# Minibinder contacts with a cyanobacterial transposase helix-turn-helix protein

The target is a transposase helix-turn-helix domain-containing protein from Cyanophyceae, and the sequence shown may be a single domain of it.

Target sequence: MNPTLEYIYNHPKETKRIIGITYEQLIKLIAKAQIIESEKKKAIAKTEKRLIKAGGVRKKNLTKEEEIILTLFYLHQIPTFQTLGINFGISESSANNIFHYWIDILRELLPASLLEQVKKKKKMNWNG

The site is mostly helical, with loops contributing, and mixes aliphatic side chains with aromatic and polar ones. The design is a 65-residue minibinder with three helices.

Starting binder sequence: MSLSPEARRRLRRVRRHLRRNGPSKRDAIEQLEAHILYLYIVLDLTEEEQEELEEVLEQIEERLQ

Backbone model:
Amino acid sequence: MNPTLEYIYNHPKETKRIIGITYEQLIKLIAKAQIIESEKKKAIAKTEKRLIKAGGVRKKNLTKEEEIILTLFYLHQIPTFQTLGINFGISESSANNIFHYWIDILRELLPASLLEQVKKKKKMNWNG
Amino acid sequence: MSLSPEARRRLRRVRRHLRRNGPSKRDAIEQLEAHILYLYIVLDLTEEEQEELEEVLEQIEERLQ
Repeated sequence: MNPTLEYIYNHPKETKRIIGITYEQLIKLIAKAQIIESEKKKAIAKTEKRLIKAGGVRKKNLTKEEEIILTLFYLHQIPTFQTLGINFGISESSANNIFHYWIDILRELLPASLLEQVKKKKKMNWNG
Repeated sequence: MSLSPEARRRLRRVRRHLRRNGPSKRDAIEQLEAHILYLYIVLDLTEEEQEELEEVLEQIEERLQ
């Protein structure tokens, strides 16, 4: 287990200092994020139609919970992706991919008005 | 004025970090939006505070243009 995750596990009162939310908030967030991920995976499987044997779990250095912690660590501590990878025992590119994966999932937690306003601003950046 | 001084200070720190550490402007906007999500998660925002955050997001995104 990498040192950052081990520290959070052994020192739950320090969770907020390390990733910005309390341990109790983290547990709730993980549950919500996993539900959203499951819903997105169902949608993807439906459009693919072709299911190659579901042994498709990629090499897992980190659990889903640990990947969510990595994502919050990035947002709270604001490290480079290189430093993030070092802290979690993975490559810089893996840290980048994990962050973007979970941000797309966590973004769904925004209230609909805020999410829609953000999406509109991105589209308005293209000026036809 | 709903946003706490801590939230405003963090948004300024994040903006500075993204400008100094050189993601593309598009990537910086995306990461800034992710930090807004973080503030929503970290701060138990009222509806008024959520509206103020939306205004701050608009201002920050326009400045990153």

At the start, binder helix 2 lies across the site, reaching target Gly20, Ile21, Leu75, His76 and residues from Ile103 to Pro111. Binder helix 1 meets target Leu75, His76 and Ile78, while helix 3 meets target Ser113, Leu114 and Lys121.

All structures and binding effects here are computed, not measured. Each mutant is built on and compared with the baseline, meaning the best design so far.

## Helix 1 and the surface around target Ile78

Mutant 1, with R10H, Q50R and E58L, is predicted to leave affinity about where it was. Binder Arg10 hydrogen bonds to the backbone of target Leu75 and His76 and rests against His76. Histidine keeps the Leu75 bond and leans on target Ile78 instead. On helix 3, binder position 50 stays at the fringe, and position 58 trades target Lys121 for Val118. These exchanges may roughly cancel, and the starting design remains the baseline.

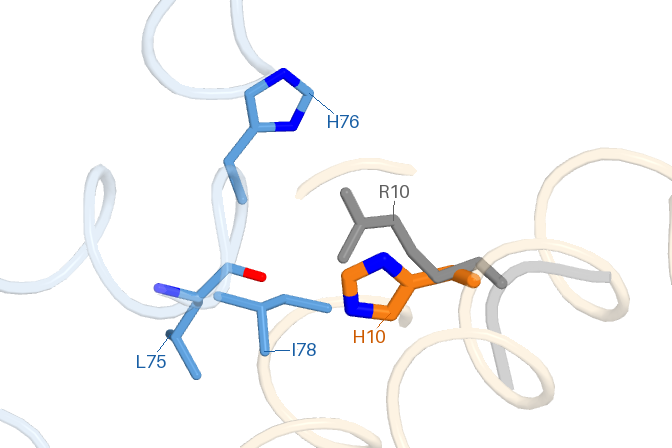
R10H beside target Leu75, His76 and Ile78, with the old side chain in gray, the new one in orange and target residues in blue. The close-ups each come from a single predicted structure, whose polar contacts are dashed; the discussion ignores those that don't recur across predictions.

Once R10M and H17V are in the sequence (mutant 2), affinity is expected to be lower. Methionine cannot reproduce the side-chain hydrogen bonds of binder Arg10, and valine has less reach than binder His17, which lies against target Ile78. Either loss could matter, but the mutant has no reliable modelled placement to check. Neither edit is kept.

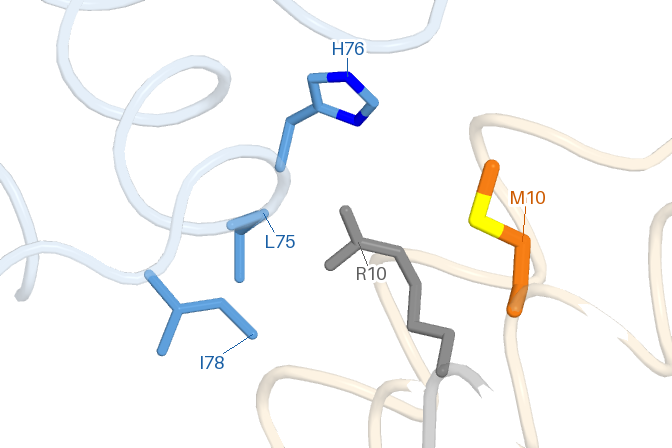
R10M near target Leu75, His76 and Ile78.

## The binding face of helix 2

Mutant 3 carries Y38W and V42I, and the computed verdict is detrimental. Binder Tyr38 sits against target Gly20, Leu75 and His76 and hydrogen bonds to His76, while binder Val42 covers target Gly20 and Ile21. Both replacements are larger, and tryptophan also lacks the tyrosine hydroxyl. Crowding is a reasonable guess, though the mutant's geometry is uncertain. The baseline stays.

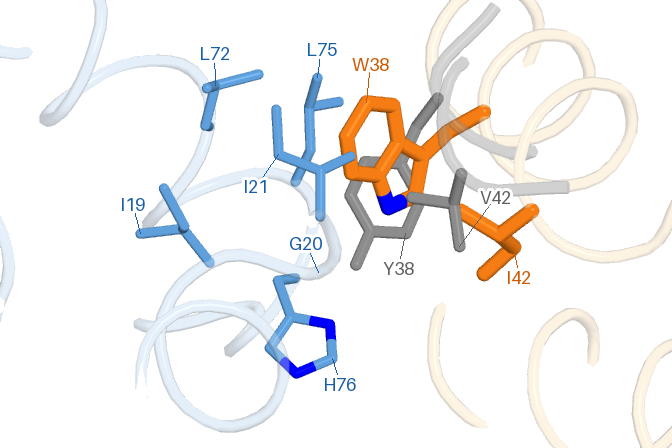
Y38W and V42I among target Ile19, Gly20, Ile21, Leu72, Leu75 and His76.

Assuming the binder acquires E30Q, Q31V and H35M (mutant 4), the complex is predicted to be less stable. Binder Glu30 only grazes target His100 and Lys122, but binder Gln31 hydrogen bonds to target Tyr74, and binder His35 rests on target Leu75. A valine side chain cannot make that bond, and methionine replaces a ring with a flexible chain. With no dependable structure, the cost cannot be assigned to one edit, and all are dropped.

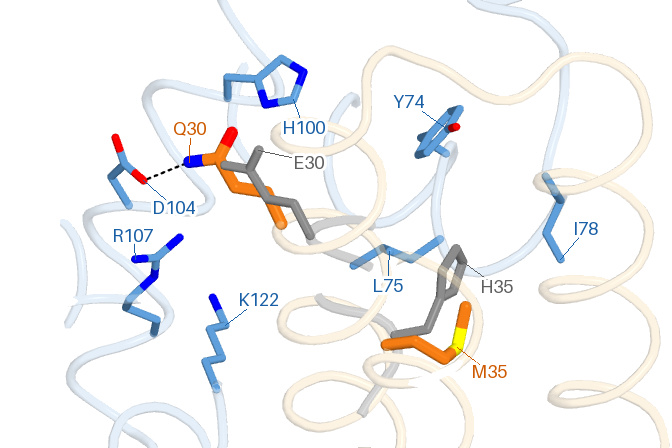
E30Q and H35M with target Tyr74, Leu75, Ile78, His100 and Lys122.

Mutant 5 makes the edits E30F and E54A, with a predicted verdict of stabilizing for binding. Where the glutamate hardly reached the target, binder Phe30 lies against target Phe99, His100 and Ile103, a patch whose rings and aliphatic surface suit an aromatic side chain. Binder Ala54 gives up the glutamate's hydrogen bonds to target Ser113 and the Leu114 backbone, and touches target Gln117 instead. Binder His17 also gains packing and a backbone hydrogen bond with target Pro79.

The new aromatic packing is the likeliest source of the gain, although neither edit is tested alone. Both enter the baseline.

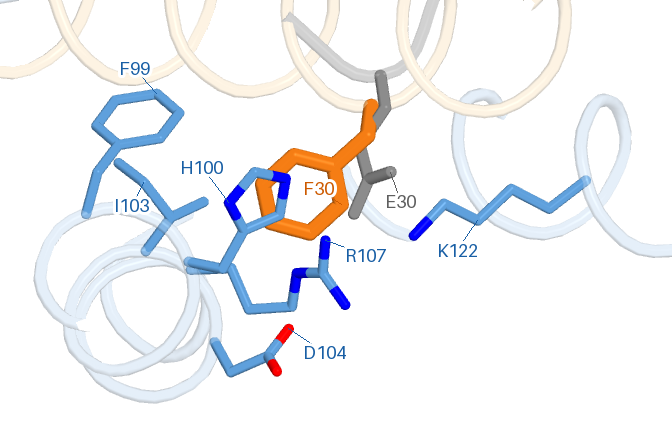
E30F facing target Phe99, His100, Ile103, Asp104, Arg107 and Lys122.

In mutant 6, Y38N with Y40W seems to hurt predicted binding badly. Asparagine is probably too short to cover the surface that binder Tyr38 occupies at target Leu75 and His76. Binder Tyr40 lies on target Leu110 and Pro111, where a larger ring may fit poorly. The mutant cannot be placed with confidence, so both explanations are tentative. It is not carried forward.

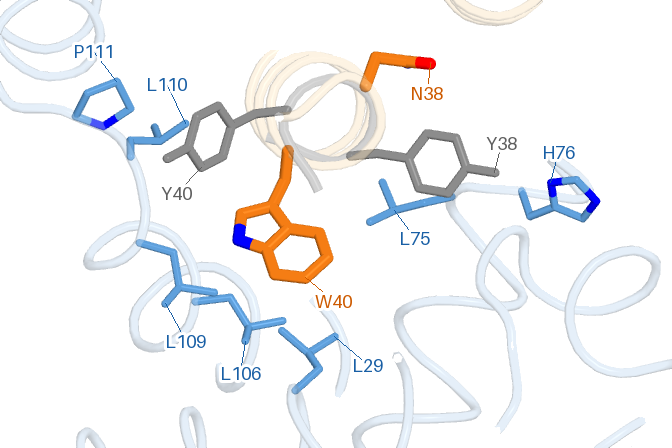
Y38N and Y40W, laid onto the earlier design's pose, with target Leu75, His76, Leu110 and Pro111.

The F30S, E33T and V42W edits of mutant 7 severely compromise predicted affinity. Serine removes the ring that meets target Phe99, His100 and Ile103, and threonine shortens the side chain that reaches target Val118. Tryptophan puts a bulky group where binder Val42 touches target Ile21. Lost packing and crowding could both contribute, but no trustworthy arrangement emerges to separate them. The baseline is retained.

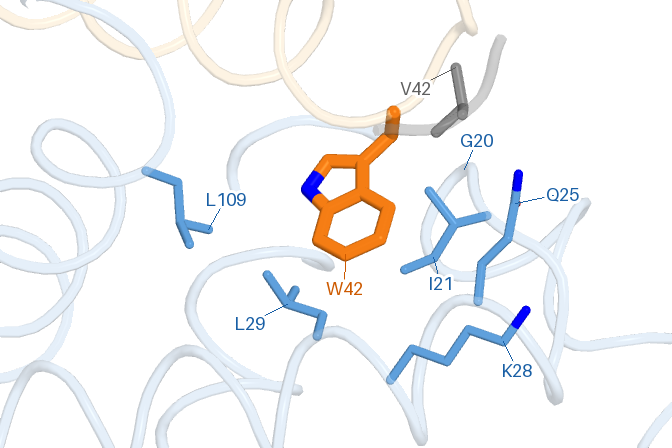
V42W near target Gly20, Ile21, Gln25, Lys28, Leu29 and Leu109.

With A34M and Y38S in the sequence (mutant 8), computed affinity is far lower. Binder Ala34 fits against target Phe99 and Ile103, and a contact made by a lone methyl group suggests little room for methionine. Serine retains a hydroxyl at binder position 38, but lacks the ring that holds it out toward target His76. How this mutant would sit is unclear, and its edits are discarded.

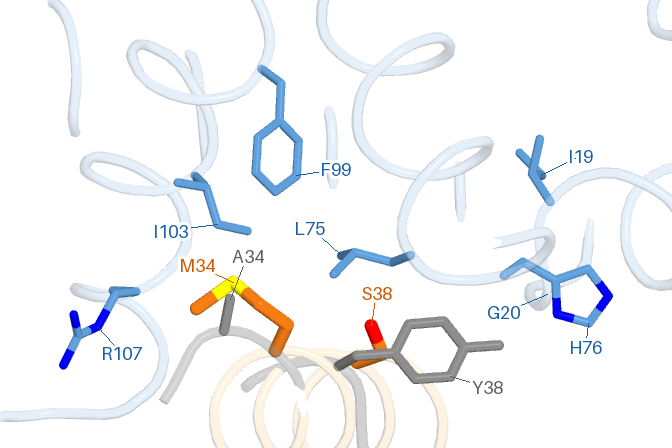
A34M and Y38S with target Gly20, Leu75, His76, Phe99 and Ile103.

For mutant 9, A34L with L37F, the modelled verdict is strongly detrimental. Binder Leu37 nestles among target Leu106, Arg107 and Leu110, one helical turn from binder Ala34 and its contacts with target Phe99 and Ile103. Both edits preserve hydrophobic character while adding bulk, which suggests that shape limits this part of the interface. No reliable complex is available to confirm that, and the baseline holds.

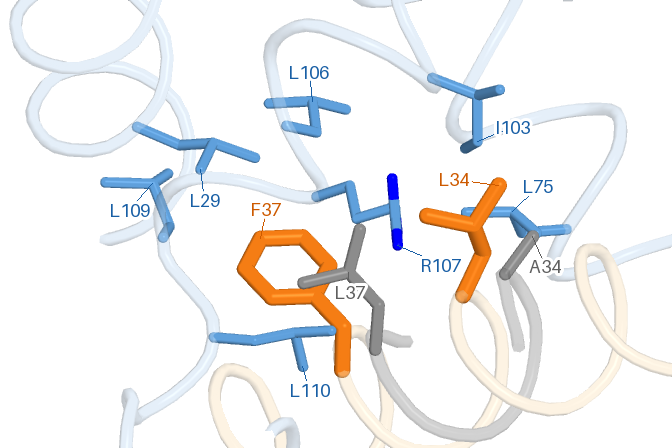
L37F and A34L among target Leu29, Leu75, Ile103, Leu106, Arg107 and Leu110.

If the binder takes on Y38R, I41A and E61Y (mutant 10), the complex is expected to be much less stable. Arginine puts a flexible, charged chain in place of the binder Tyr38 ring. Alanine trims the side chain that reaches target Leu29, and tyrosine replaces a helix 3 glutamate that touches target Trp126. Lost packing along helix 2 is a plausible cause, though the new contacts are unresolved. None of the edits is kept.

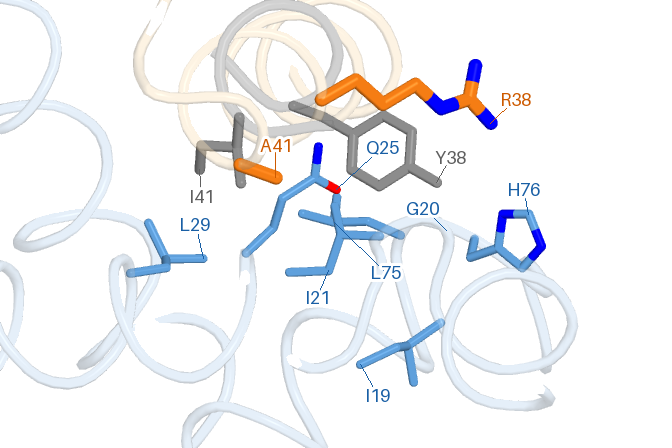
Y38R and I41A with target Gly20, Ile21, Leu29, Leu75 and His76.

## Helix 3, the central face and the periphery

Mutant 11 introduces E58R and I60Y, and the prediction is strongly stabilizing for binding. Binder Glu58 only brushes target Lys121, and the arginine does little more at target Gln117. Binder position 60 makes no lasting target contact before or after. Elsewhere, binder His17 loses its contacts with target Pro79, and binder Gln31 stops packing against target Tyr74.

The contacts do not explain the gain. A change in overall charge or in the binder's own helix packing is possible, but speculative. Both edits join the baseline.

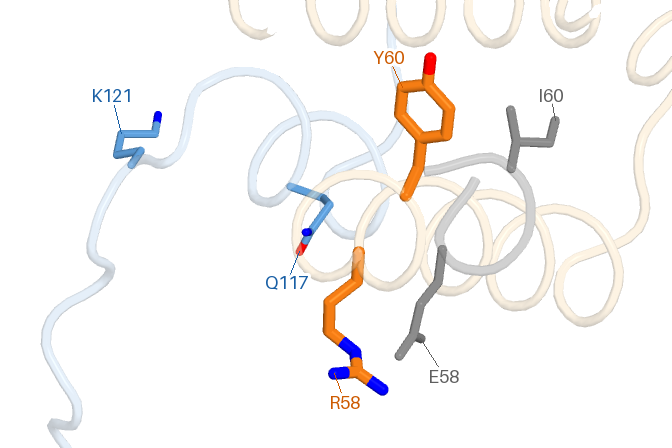
E58R and I60Y with target Gln117 and Lys121.

Mutant 12, combining R13F, A34I and Y38F, appears to hurt modelled binding greatly. In the baseline, binder Arg13 hydrogen bonds to the backbone of target Gln77 and lies along Ile78. Phenylalanine can supply neither that bond nor the one from binder Tyr38 to target His76. Isoleucine also enlarges binder position 34 beside target Phe99 and Ile103. With these edits combined and the placement uncertain, the value of the tyrosine hydroxyl is not isolated. The baseline stays.

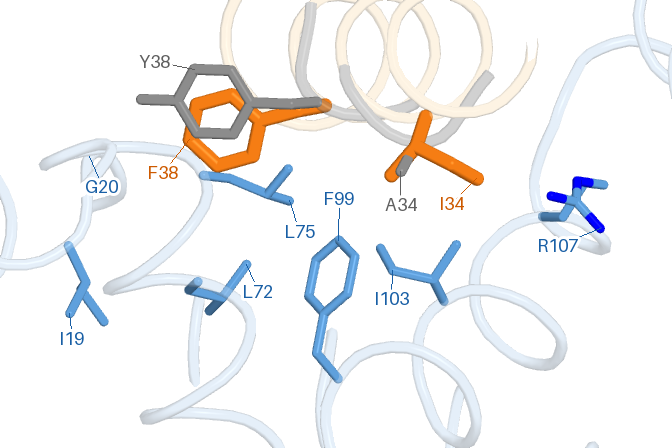
Y38F and A34I near target Gly20, Leu72, Leu75, Phe99 and Ile103.

The P23V and V56I edits of mutant 13 leave predicted affinity essentially intact. Binder position 23 is in a loop and position 56 is on helix 3, and neither steadily touches the target with either side chain. Binder Gln31 gains packing against target Tyr74 and Phe99, while binder Leu57 loses target Val118. The result fits tolerated edits outside the interface, and neither is adopted.

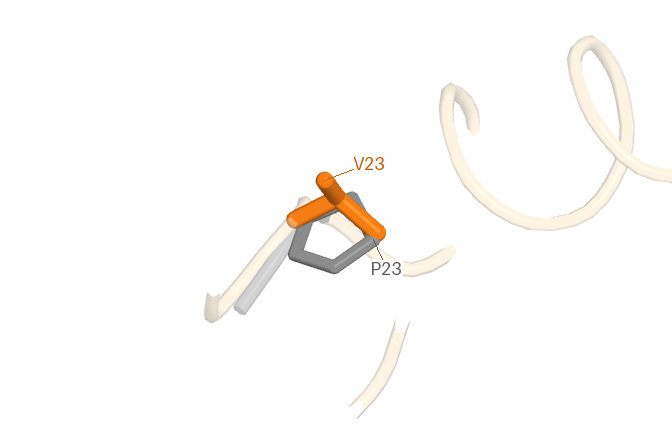
P23V, with no target residue close enough to be drawn.

Once the sequence includes N21V and E33S (mutant 14), expected affinity is about unchanged. Binder position 21 loses only a glancing contact with target Thr80. Binder Ser33 still touches target Val118 but cannot form the glutamate's salt bridge with target Arg107, and binder Gln31 picks up packing against target Tyr74. The salt bridge therefore looks dispensable here, perhaps because water competes for the charges. The baseline keeps Asn21 and Glu33.

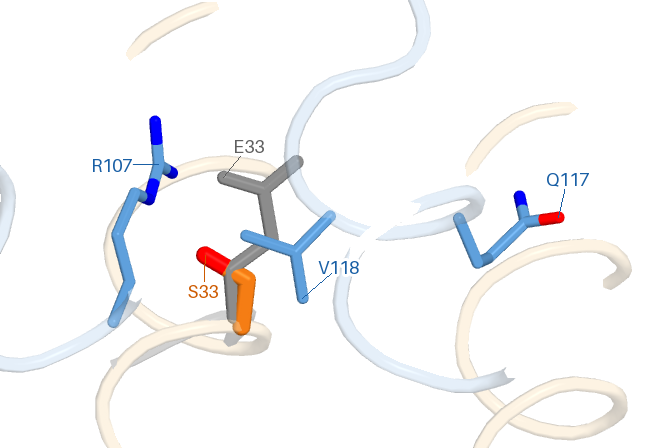
E33S beside target Arg107, Gln117 and Val118.

## Contacts around target Leu75 and His76

Mutant 15 carries R10K, Y38V and L57Q, and its computed verdict is strongly detrimental. Lysine keeps the charge of binder Arg10 but lacks the broad guanidinium group suited to bonding with the backbone of target Leu75 and His76. Valine offers neither the reach nor the hydroxyl of binder Tyr38. Glutamine makes binder position 57 polar where leucine meets target Gln117 and Val118. Any of these could matter, as the mutant's contacts cannot be established. It is set aside.

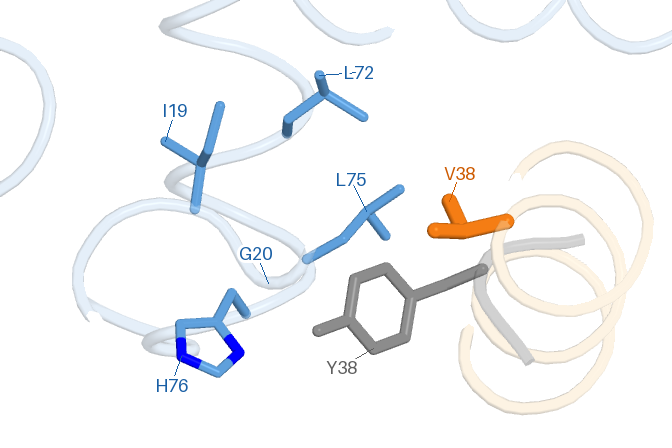
Y38V with target Ile19, Gly20, Leu72, Leu75 and His76.

Should the binder acquire R10L, E33V and Q50W (mutant 16), the modelled complex is far less stable. Binder Leu10 has no persistent target contact, so the arginine's backbone bonds are gone. Binder Val33 touches target Arg107 without a salt bridge, and binder Trp50 only skims target Leu114, where glutamine lay against both Pro111 and Leu114.

Hydrogen bonds from binder Arg13 to target Gln77 and from binder Asp27 to target His100 also disappear. New packing against target Leu109 and Leu29 apparently fails to compensate, and the edits are dropped.

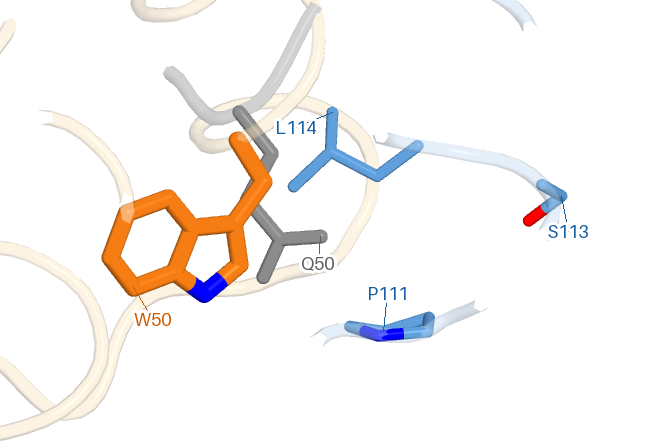
Q50W next to target Pro111, Ser113 and Leu114.

Mutant 17 has the edits E33D and Y38M, with a predicted verdict of strongly destabilizing for binding. Binder Asp33 preserves the salt bridge to target Arg107 but no longer reaches Val118. Binder Met38 spreads over target Gly20, Ile21, Leu72 and Leu75, yet loses the tyrosine's packing and hydrogen bond with target His76. Binder Arg10 switches from the backbone of target Leu75 and His76 to that of Gly20, and binder Arg13 loses its bond to target Gln77.

This suggests that hydrophobic packing alone cannot replace the tyrosine, which may help organize the nearby polar contacts. The baseline is unchanged.

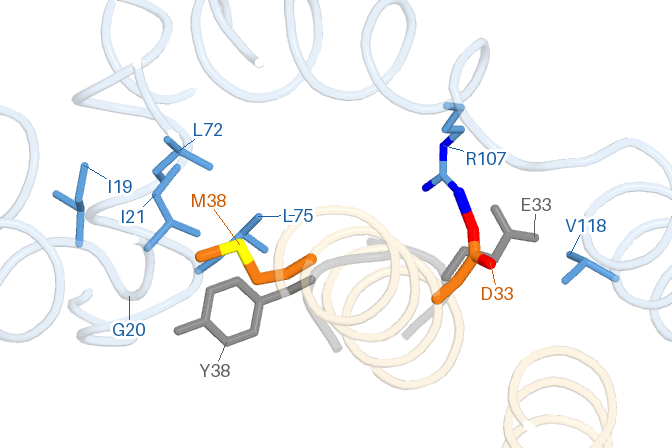
Y38M and E33D with target Gly20, Ile21, Leu72, Leu75, Arg107 and Val118.

In mutant 18, R10Y, N21L and L53M together seem to hurt computed binding sharply. Binder Tyr10 keeps a hydrogen bond to the target Leu75 backbone but loses the arginine's contacts with His76. Binder positions 21 and 53 lose faint contacts with target Thr80 and Leu114, respectively. Along helix 2, packing against target Phe99, Asp104 and Val118 is reduced, while contacts with target Tyr74 and Ile19 are gained. The large ring may shift how the binder sits, though the cause is not isolated. No edit is retained.

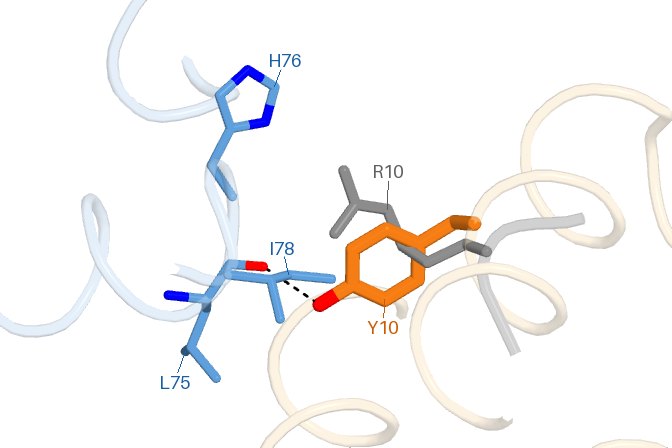
R10Y beside target Leu75, His76 and Ile78.

The R10H, E51A and R63A edits of mutant 19 boost predicted affinity. Binder His10 keeps the bond to the target Leu75 backbone and exchanges the arginine's His76 contacts for packing against target Ile78. Binder positions 51 and 63 have no steady partner on the target before or after. Binder Gln31 gains packing with target Tyr74, while binder Phe30 loses contact with target Asp104.

Histidine makes the same contacts in mutant 1 without a net gain, so the improvement may depend on the alanines or on the changed baseline. All three edits are carried forward.

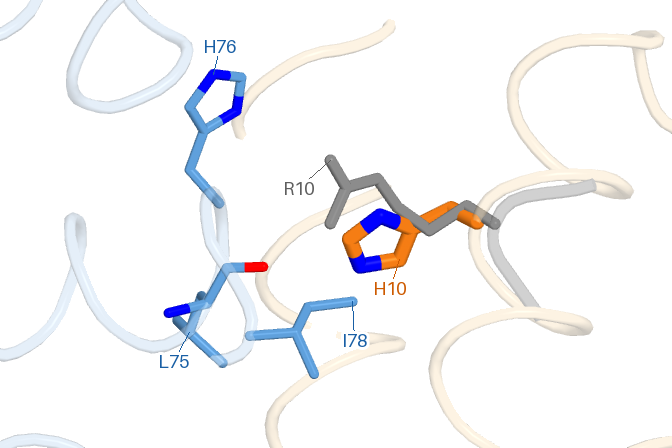
R10H with target Leu75, His76 and Ile78.

## The whole interface

Mutant 19 is the best design overall, with a confidently modelled interface and far better predicted binding than the start. It carries R10H, E30F, E51A, E54A, E58R, I60Y and R63A.

Final binder sequence: MSLSPEARRHLRRVRRHLRRNGPSKRDAIFQLEAHILYLYIVLDLTEEEQAELAEVLRQYEEALQ

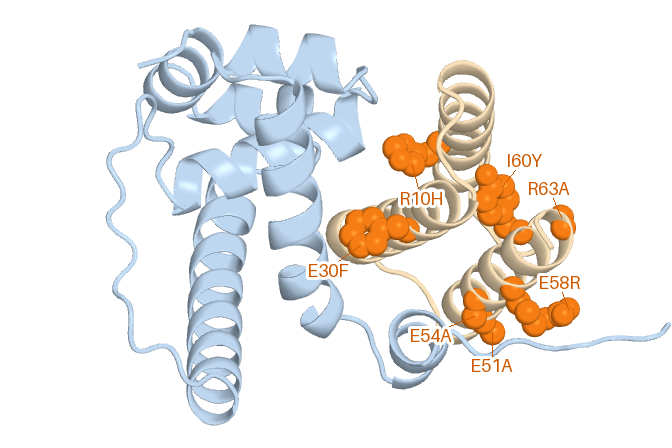
The whole final complex, with the target in pale blue, the binder in pale orange and side chains that differ from the start as orange spheres.

The predictions favor an interface carried by binder helix 2. It offers an aromatic ring at position 30 for target Phe99, His100 and Ile103, a small alanine at 34, and leucine at 37 for target Leu106, Arg107 and Leu110. Binder Tyr38 combines packing with a hydrogen bond to target His76, while binder Tyr40 covers target Leu110 and Pro111, and binder Val42 meets target Gly20 and Ile21. Every mutant that replaces Tyr38 or enlarges Ala34 or Val42 fares worse, although each also carries other edits.

At binder position 10, the predictions favor histidine or arginine, which bond to the target Leu75 backbone while resting against a neighboring target residue. Mutants with methionine, leucine, lysine or tyrosine there all fall behind, again alongside other edits. The salt bridge at binder position 33 appears optional. On helix 3, Arg58 and Tyr60 are favored as a pair, for reasons the contacts leave open.

For predicted binding, the main things to avoid are extra bulk at binder positions 34, 37 and 42, loss of the ring at 30, a purely hydrophobic side chain at 10, and replacement of the tyrosine at 38.